The target was a DUF2441 domain-containing protein.

Target sequence: MPLYHLAMFPLREGSIIEPGNFGRMLHLYKYATDNGWMVARELAFEMARLRVAPEAPSRLKACYALGSLEEARRYQDTNARFNVMIEVELSEPDAPQHWGYMQHFDGFVQQEFMPAVSIRADAYWSGVGTGDRELVTASGLRVLRMVS

Starting binder: SLRDLLEKTAEKIVESKALPDSLKKRWVRELRKIIKKLEGDKKPTEEQRKALLQNAERLISILENSPPHDFDGQMRALFTLNKISSLMKKVDQN

Predicted structure:
């Protein structure tokens, strides 16, 4: 089954993308200049993982992929316009993984912050939802080819 | 204005010592498409405009404060650019 990843740079075939870039980016957030909401959300999702699906990989120590070209193009158009698309395979296909519905990152209500985050995080790790999903994996990603 | 701030962002991308030239060209090209959308029929709401301004200011700060070859700065800049693009996608849905 082909997998697709949105990378920062064009990469050579056979290169391995190591897990953890998203978590690294969050650790670099500066107090005064960066969006603390993203950090708070991701910490709440990690807490929910520990409660609901402790065998699933942490989003902070993972790689991410989309399960079809059509889903990957929707994701790129909406969230990753400045990235390059690559087709990948798992370097460690038996590593922990989770298919999470991306709907749970959308539409937070202005008056209710943490209860809404907790509900969505629980649903995400329970595999509940509709629409497009993302693969979260503890595996590295081996680059197969650039996708134009 | 928002357009002025996004134009300044494009200038800072070109001037950045943290970005390789290949990224600068691709990022400026895509950012110019976003700027052109602001001249279209769909206008951002006041809330959307404030979010776009905040992210553009954040990106300028990242670019100004990133030393040469700063992979972490490049990653933060990319994330912020994608946030701006995502917000503009929602403007198209107004």
């Amino acid at each position: 089954m082909p997998l697709y990843h949105l990378a920062m740079f064009p990469l050579r075939e056979g290169s391995i993308i190591e897990p953890g870039n998203f978590g690294r980016m969050l650790h670099l957030y500066k107090y005064a200049t960066d969006n603390g909401w993203m950090v708070a959300r991701e910490l709440a999702f990690e807490m929910a993982r520990l409660r609901v699906a402790p065998e699933a990989p942490s989003r902070l120590k993972a790689c991410y992929a989309l399960g079809s070209l059509e889903e990957a193009r929707r994701y790129q158009d909406t969230n990753a316009r400045f990235n390059v698309m690559i087709e990948v395979e798992l370097s460690e296909p038996d590593a922990p993984q989770h298919w999470g519905y991306m709907q749970h990152f959308d539409g937070f209500v202005q008056q209710e912050f943490m209860p809404a985050v907790s509900i969505r995080a629980d649903a995400y790790w329970s595999g509940v939802g509709t629409g497009d999903r993302e693969l979260v994996t503890a595996s590295g990603l081996r680059v197969l080819r650039m996708v134009s | 204005s928002l357009r002025d701030l996004l134009e300044k962002t494009a200038e800072k991308i070109v001037e950045s010592k943290a970005l390789p030239d290949s990224l600068k060209k691709r990022w400026v090209r895509e950012l110019r498409k976003i700027i052109k959308k602001l001249e279209g029929d769909k206008k951002p709401t006041e809330e959307q405009r404030k979010a776009l301004l905040q992210n553009a200011e954040r990106l300028i700060s990242i670019l100004e404060n990133s030393p040469p070859h700063d992979f972490d700065g490049q990653m933060r800049a990319l994330f912020t650019l994608n946030k701006i693009s995502s917000l503009m996608k929602k403007v198209d849905q107004n």

All structures and outcomes were computed rather than measured, with each effect judged by comparing predicted interfaces.

## Step 1: Positions 71 and 78

Phe71→Leu and Leu78→Phe altered the binder's fourth helix, where Phe71 lay against target Met8 and Phe9, and Leu78 against target Met8, Phe82 and Asn83. The predicted effect on binding was strongly negative, so the starting design remained the running best. The variant could not be placed reliably, leaving no contacts to interpret.

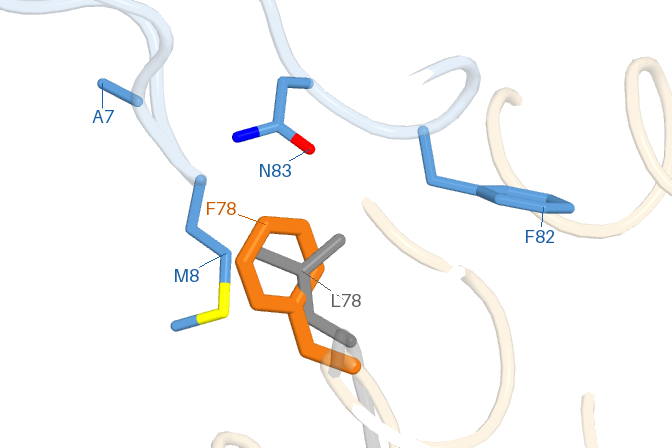
Leu78→Phe is shown with the old side chain gray, the new one orange, and target Met8, Phe82 and Asn83 blue. These views use one predicted model apiece and draw its polar contacts as dashes; only those that persist from model to model count as bonds in the text.

## Step 2: Positions 76 and 78

Arg76→His replaced the salt-bridge partner of target Asp34, and Leu78→Gly removed the side chain between target Met8 and Phe82. The variant's predicted affinity sank below the running best. His76 hydrogen-bonded to Asp34, while Gly78 only grazed Met8. Lost charge pairing, lost packing or glycine's poor helix stability could each have contributed.

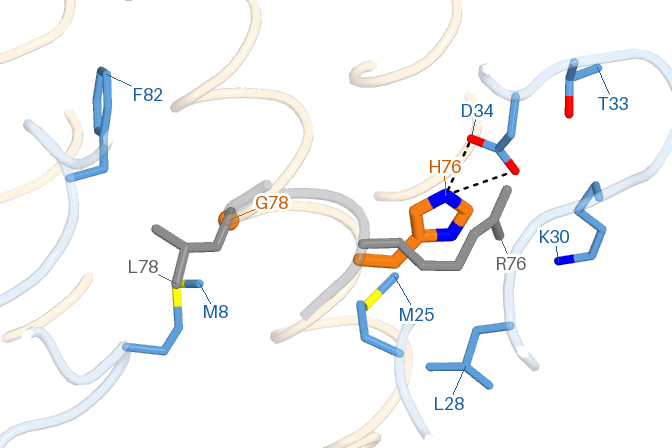
Arg76→His and Leu78→Gly appear with target Met8, Asp34 and Phe82.

## Step 3: Positions 58 and 75

Arg58→Val came with Met75→Leu. Arg58, in the third helix, had hydrogen-bonded to the backbone of target Thr33 and touched Asp34 and Asn35; Met75 had met target Asn21, Arg24 and Met25. Predicted binding went up, and both edits were kept. Val58 rested on Thr33, and Leu75 on Arg24 and Met25. These less flexible side chains may have been cheaper to immobilize.

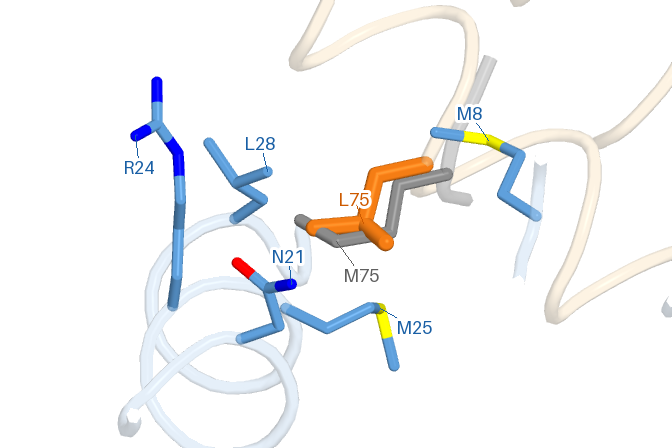
Met75→Leu is drawn beside target Asn21, Arg24 and Met25.

## Step 4: Position 93

Gln93→Glu changed a residue near the binder's C-terminus that had no stable target contact. The model suggested that affinity stayed where it was, and the edit was dropped. Glu93 also found no partner, so its charge was probably too remote to matter.

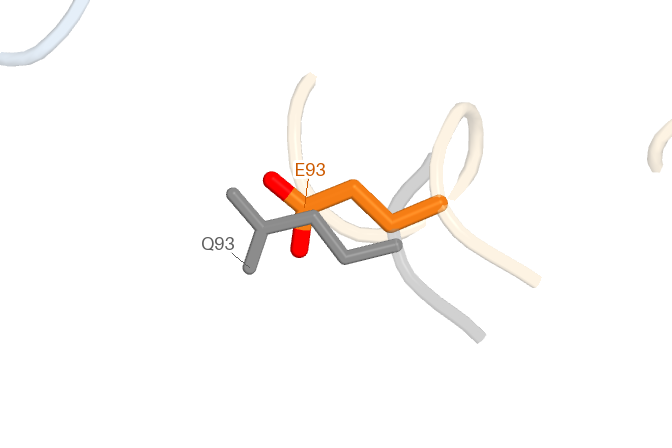
Gln93→Glu is shown with no target residue close enough to draw.

## Step 5: Positions 17 and 81

Lys17→Gln changed a loop residue without lasting target contacts, and Leu81→Ala shortened a side chain touching target Phe82. The computed effect on binding was positive, and both were carried forward. Ala81 still reached Phe82, while Gln17 stayed uninvolved. Binder Leu23 gained contact with target Pro10, and binder Arg26 with the backbone of target Arg81, though other contacts disappeared. Alanine may have let the helices settle differently, but neither edit was tested alone.

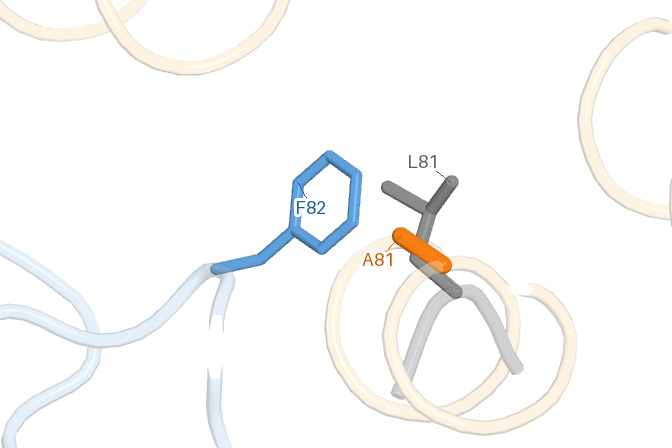
Leu81→Ala appears next to target Phe82.

## Step 6: Position 75

Leu75→Met restored the original residue where leucine touched target Met8, Arg24 and Met25. Modelled affinity stayed about level with the running best, which retained leucine. Methionine kept those contacts and added target Asn21. Either hydrophobic residue apparently served, hinting that the gain in step 3 owed more to Arg58→Val.

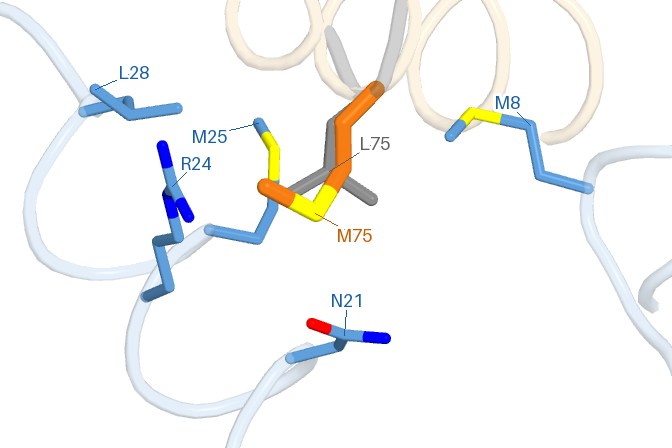
Leu75→Met is shown among target Met8, Asn21, Arg24 and Met25.

## Step 7: Position 55

Asn55→Glu put a charge on a third-helix position with no regular target partner. Predicted binding stayed put, and the edit was left behind. Glu55 merely brushed target Asn35, probably too lightly to contribute.

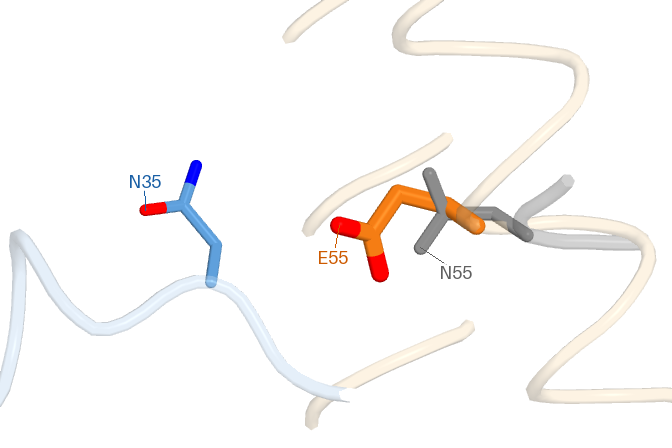
Asn55→Glu is drawn near target Asn35.

## Step 8: Position 71

Phe71→Leu, now alone, replaced a ring lying against target Met8 and Arg24. The model put affinity lower than before, so phenylalanine stayed. Leu71 scarcely reached either residue, suggesting that the site needed the ring's length and broad face. The larger loss in step 1 hinted that Leu78→Phe had also hurt, although the background differed.

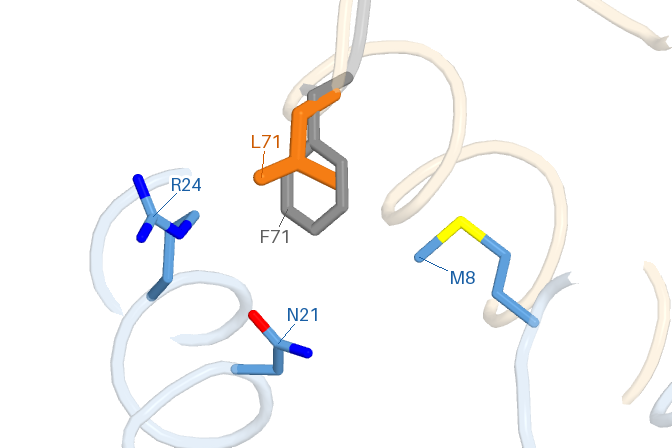
Phe71→Leu appears with target Met8, Asn21 and Arg24.

## Step 9: Position 85

Ser85→Glu enlarged a small residue nestled against target Arg81 and Phe82. Its predicted effect on binding was negative, and serine was retained. Glu85 lost Phe82 and touched Arg81 without forming a salt bridge. Binder Lys89 also traded its salt bridge with target Asp77 for a backbone hydrogen bond. Glutamate's bulk or charge probably disturbed this close fit.

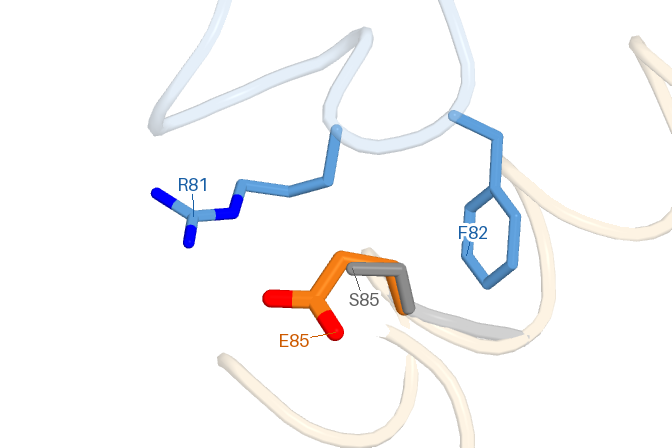
Ser85→Glu is shown beside target Arg81 and Phe82.

## Step 10: Position 74

Gln74→Tyr introduced a ring where glutamine touched target Met8 and Phe9. Expected affinity remained about level with the running best, and the edit was not adopted. Tyr74 kept both contacts and hydrogen-bonded to the Met8 backbone. Losses elsewhere, including binder Trp27's hydrogen bond to the backbone of target Phe82, may have offset the gains.

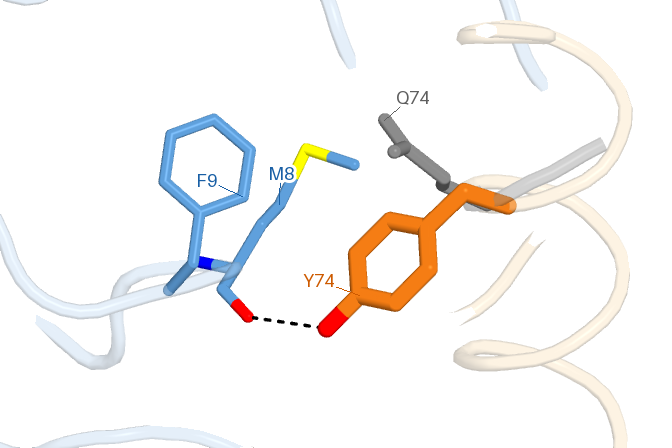
Gln74→Tyr is drawn with target Met8 and Phe9.

## Step 11: Positions 27 and 78

Trp27→Met and Leu78→Gln changed two neighbours of target Phe82. Trp27, in the second helix, had both packed and hydrogen-bonded there, while Leu78 also touched target Met8 and Asn83. Predicted binding went down sharply, and both edits were discarded. Met27 still met Phe82, and Gln78 hydrogen-bonded to Asn83 and the Met8 and Phe82 backbones, but binder Leu23 lost target Phe9 and Pro10. The new bonds may not have repaid the cost of burying a polar amide, though losing the tryptophan ring could also have mattered.

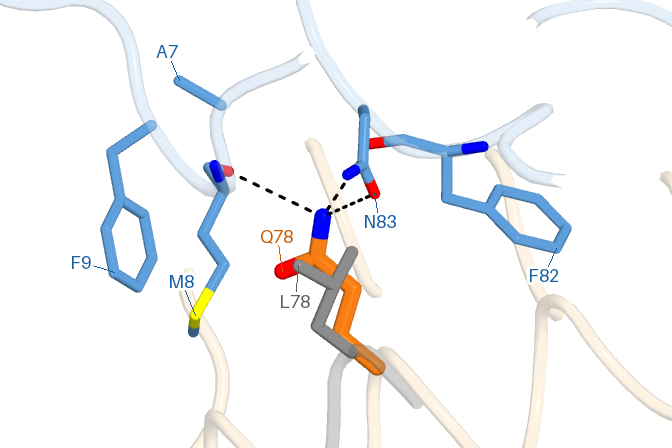
Leu78→Gln appears among target Met8, Phe9, Phe82 and Asn83.

## Step 12: Positions 30 and 31

Glu30→Tyr was paired with Leu31→Val. Glu30 had formed a salt bridge with target Arg81 and leaned on target Phe82, which Leu31 hardly reached. The model left affinity roughly where it was, and neither edit was kept. Tyr30 lay against both target residues and Val31 against Phe82, so new packing perhaps balanced the lost salt bridge and nearby hydrogen bonds.

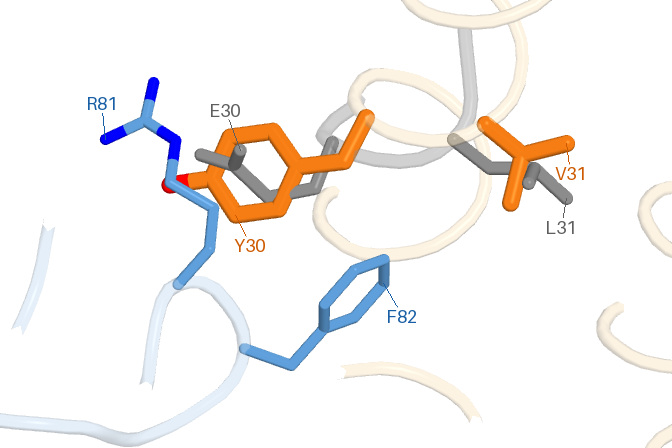
Glu30→Tyr and Leu31→Val are shown with target Arg81 and Phe82.

## Step 13: Position 83

Lys83→Glu reversed the charge of a residue that only skimmed target Asn35. The computed effect on binding was strongly negative, and lysine stayed. No dependable binding arrangement emerged, and so faint an original contact did not explain the loss.

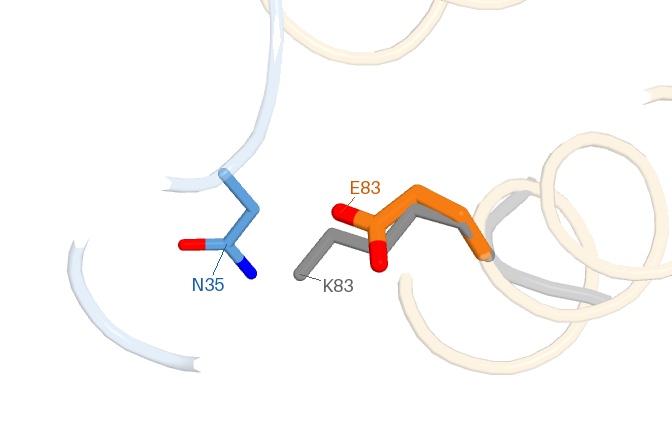
Lys83→Glu is shown near target Asn35, with the variant laid onto the earlier design's pose.

## Step 14: Position 72

Asp72→Tyr replaced a residue that formed a salt bridge with target Arg24 and touched target Leu28. Predicted affinity rose above the running best, and the edit was adopted. Tyr72 hydrogen-bonded to target Asn21 and Arg24 while lying against both, as well as Met25 and Leu28. A ring tipped with a hydroxyl probably suited this partly polar, partly hydrophobic surface better than a short acid.

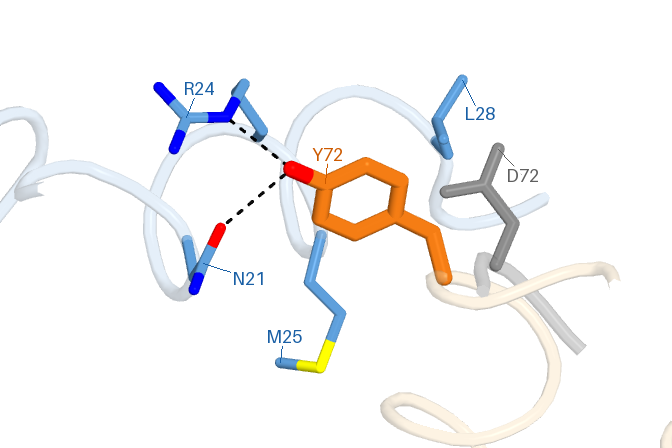
Asp72→Tyr is drawn with target Asn21, Arg24, Met25 and Leu28.

## Step 15: Positions 30 and 76

Glu30→Asp and Arg76→Glu altered the salt-bridge partners of target Arg81 and Asp34, respectively. The model suggested lower affinity than before, and both edits were rejected. Asp30 touched only target Phe82, apparently too short to reach Arg81. Glu76 gained target Tyr31 and a hydrogen bond to the Ala32 backbone but no longer paired with Asp34. Either broken bridge could have caused the decline.

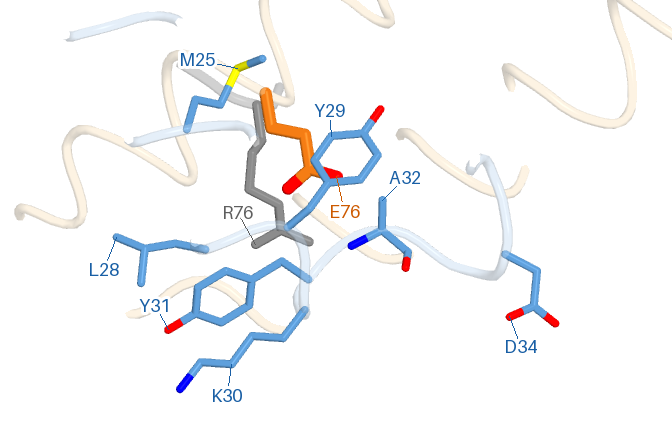
Arg76→Glu appears with target Met25, Tyr29, Tyr31, Ala32 and Asp34.

## The final design

The best design came from step 14 and was predicted to bind far better than the start. It carried Lys17→Gln, Arg58→Val, Asp72→Tyr, Met75→Leu and Leu81→Ala.

Final binder: SLRDLLEKTAEKIVESQALPDSLKKRWVRELRKIIKKLEGDKKPTEEQRKALLQNAEVLISILENSPPHDFYGQLRALFTANKISSLMKKVDQN

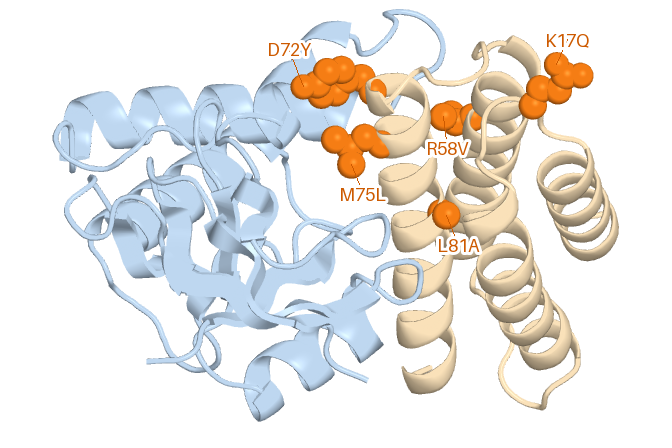
The whole final complex is shown with the target pale blue, the binder pale orange and the changed side chains as orange spheres.

The predictions favored an interface carried by the binder's fourth helix, with its second helix helping to enclose target Phe82. On the binder, they preferred aromatic Phe71 and Tyr72, accepted leucine or methionine at 75, and favored retaining Leu78, Trp27 and a small Ser85. Compact Val58 and Ala81 each belonged to a favorable pair of edits. Binder Phe79, against target Phe22 and Met25, and binder Asn82, hydrogen-bonded to the target's Arg81–Asn83 loop, looked central but were never varied.

Among the binder's charges, the predictions favored keeping Lys83, Arg76 opposite target Asp34, and Glu30 opposite target Arg81, although Tyr30 was tolerated alongside Val31. They argued against leucine at 71, glutamate at 83 or 85 and, on the evidence of paired edits only, an aromatic, polar or missing side chain at 78.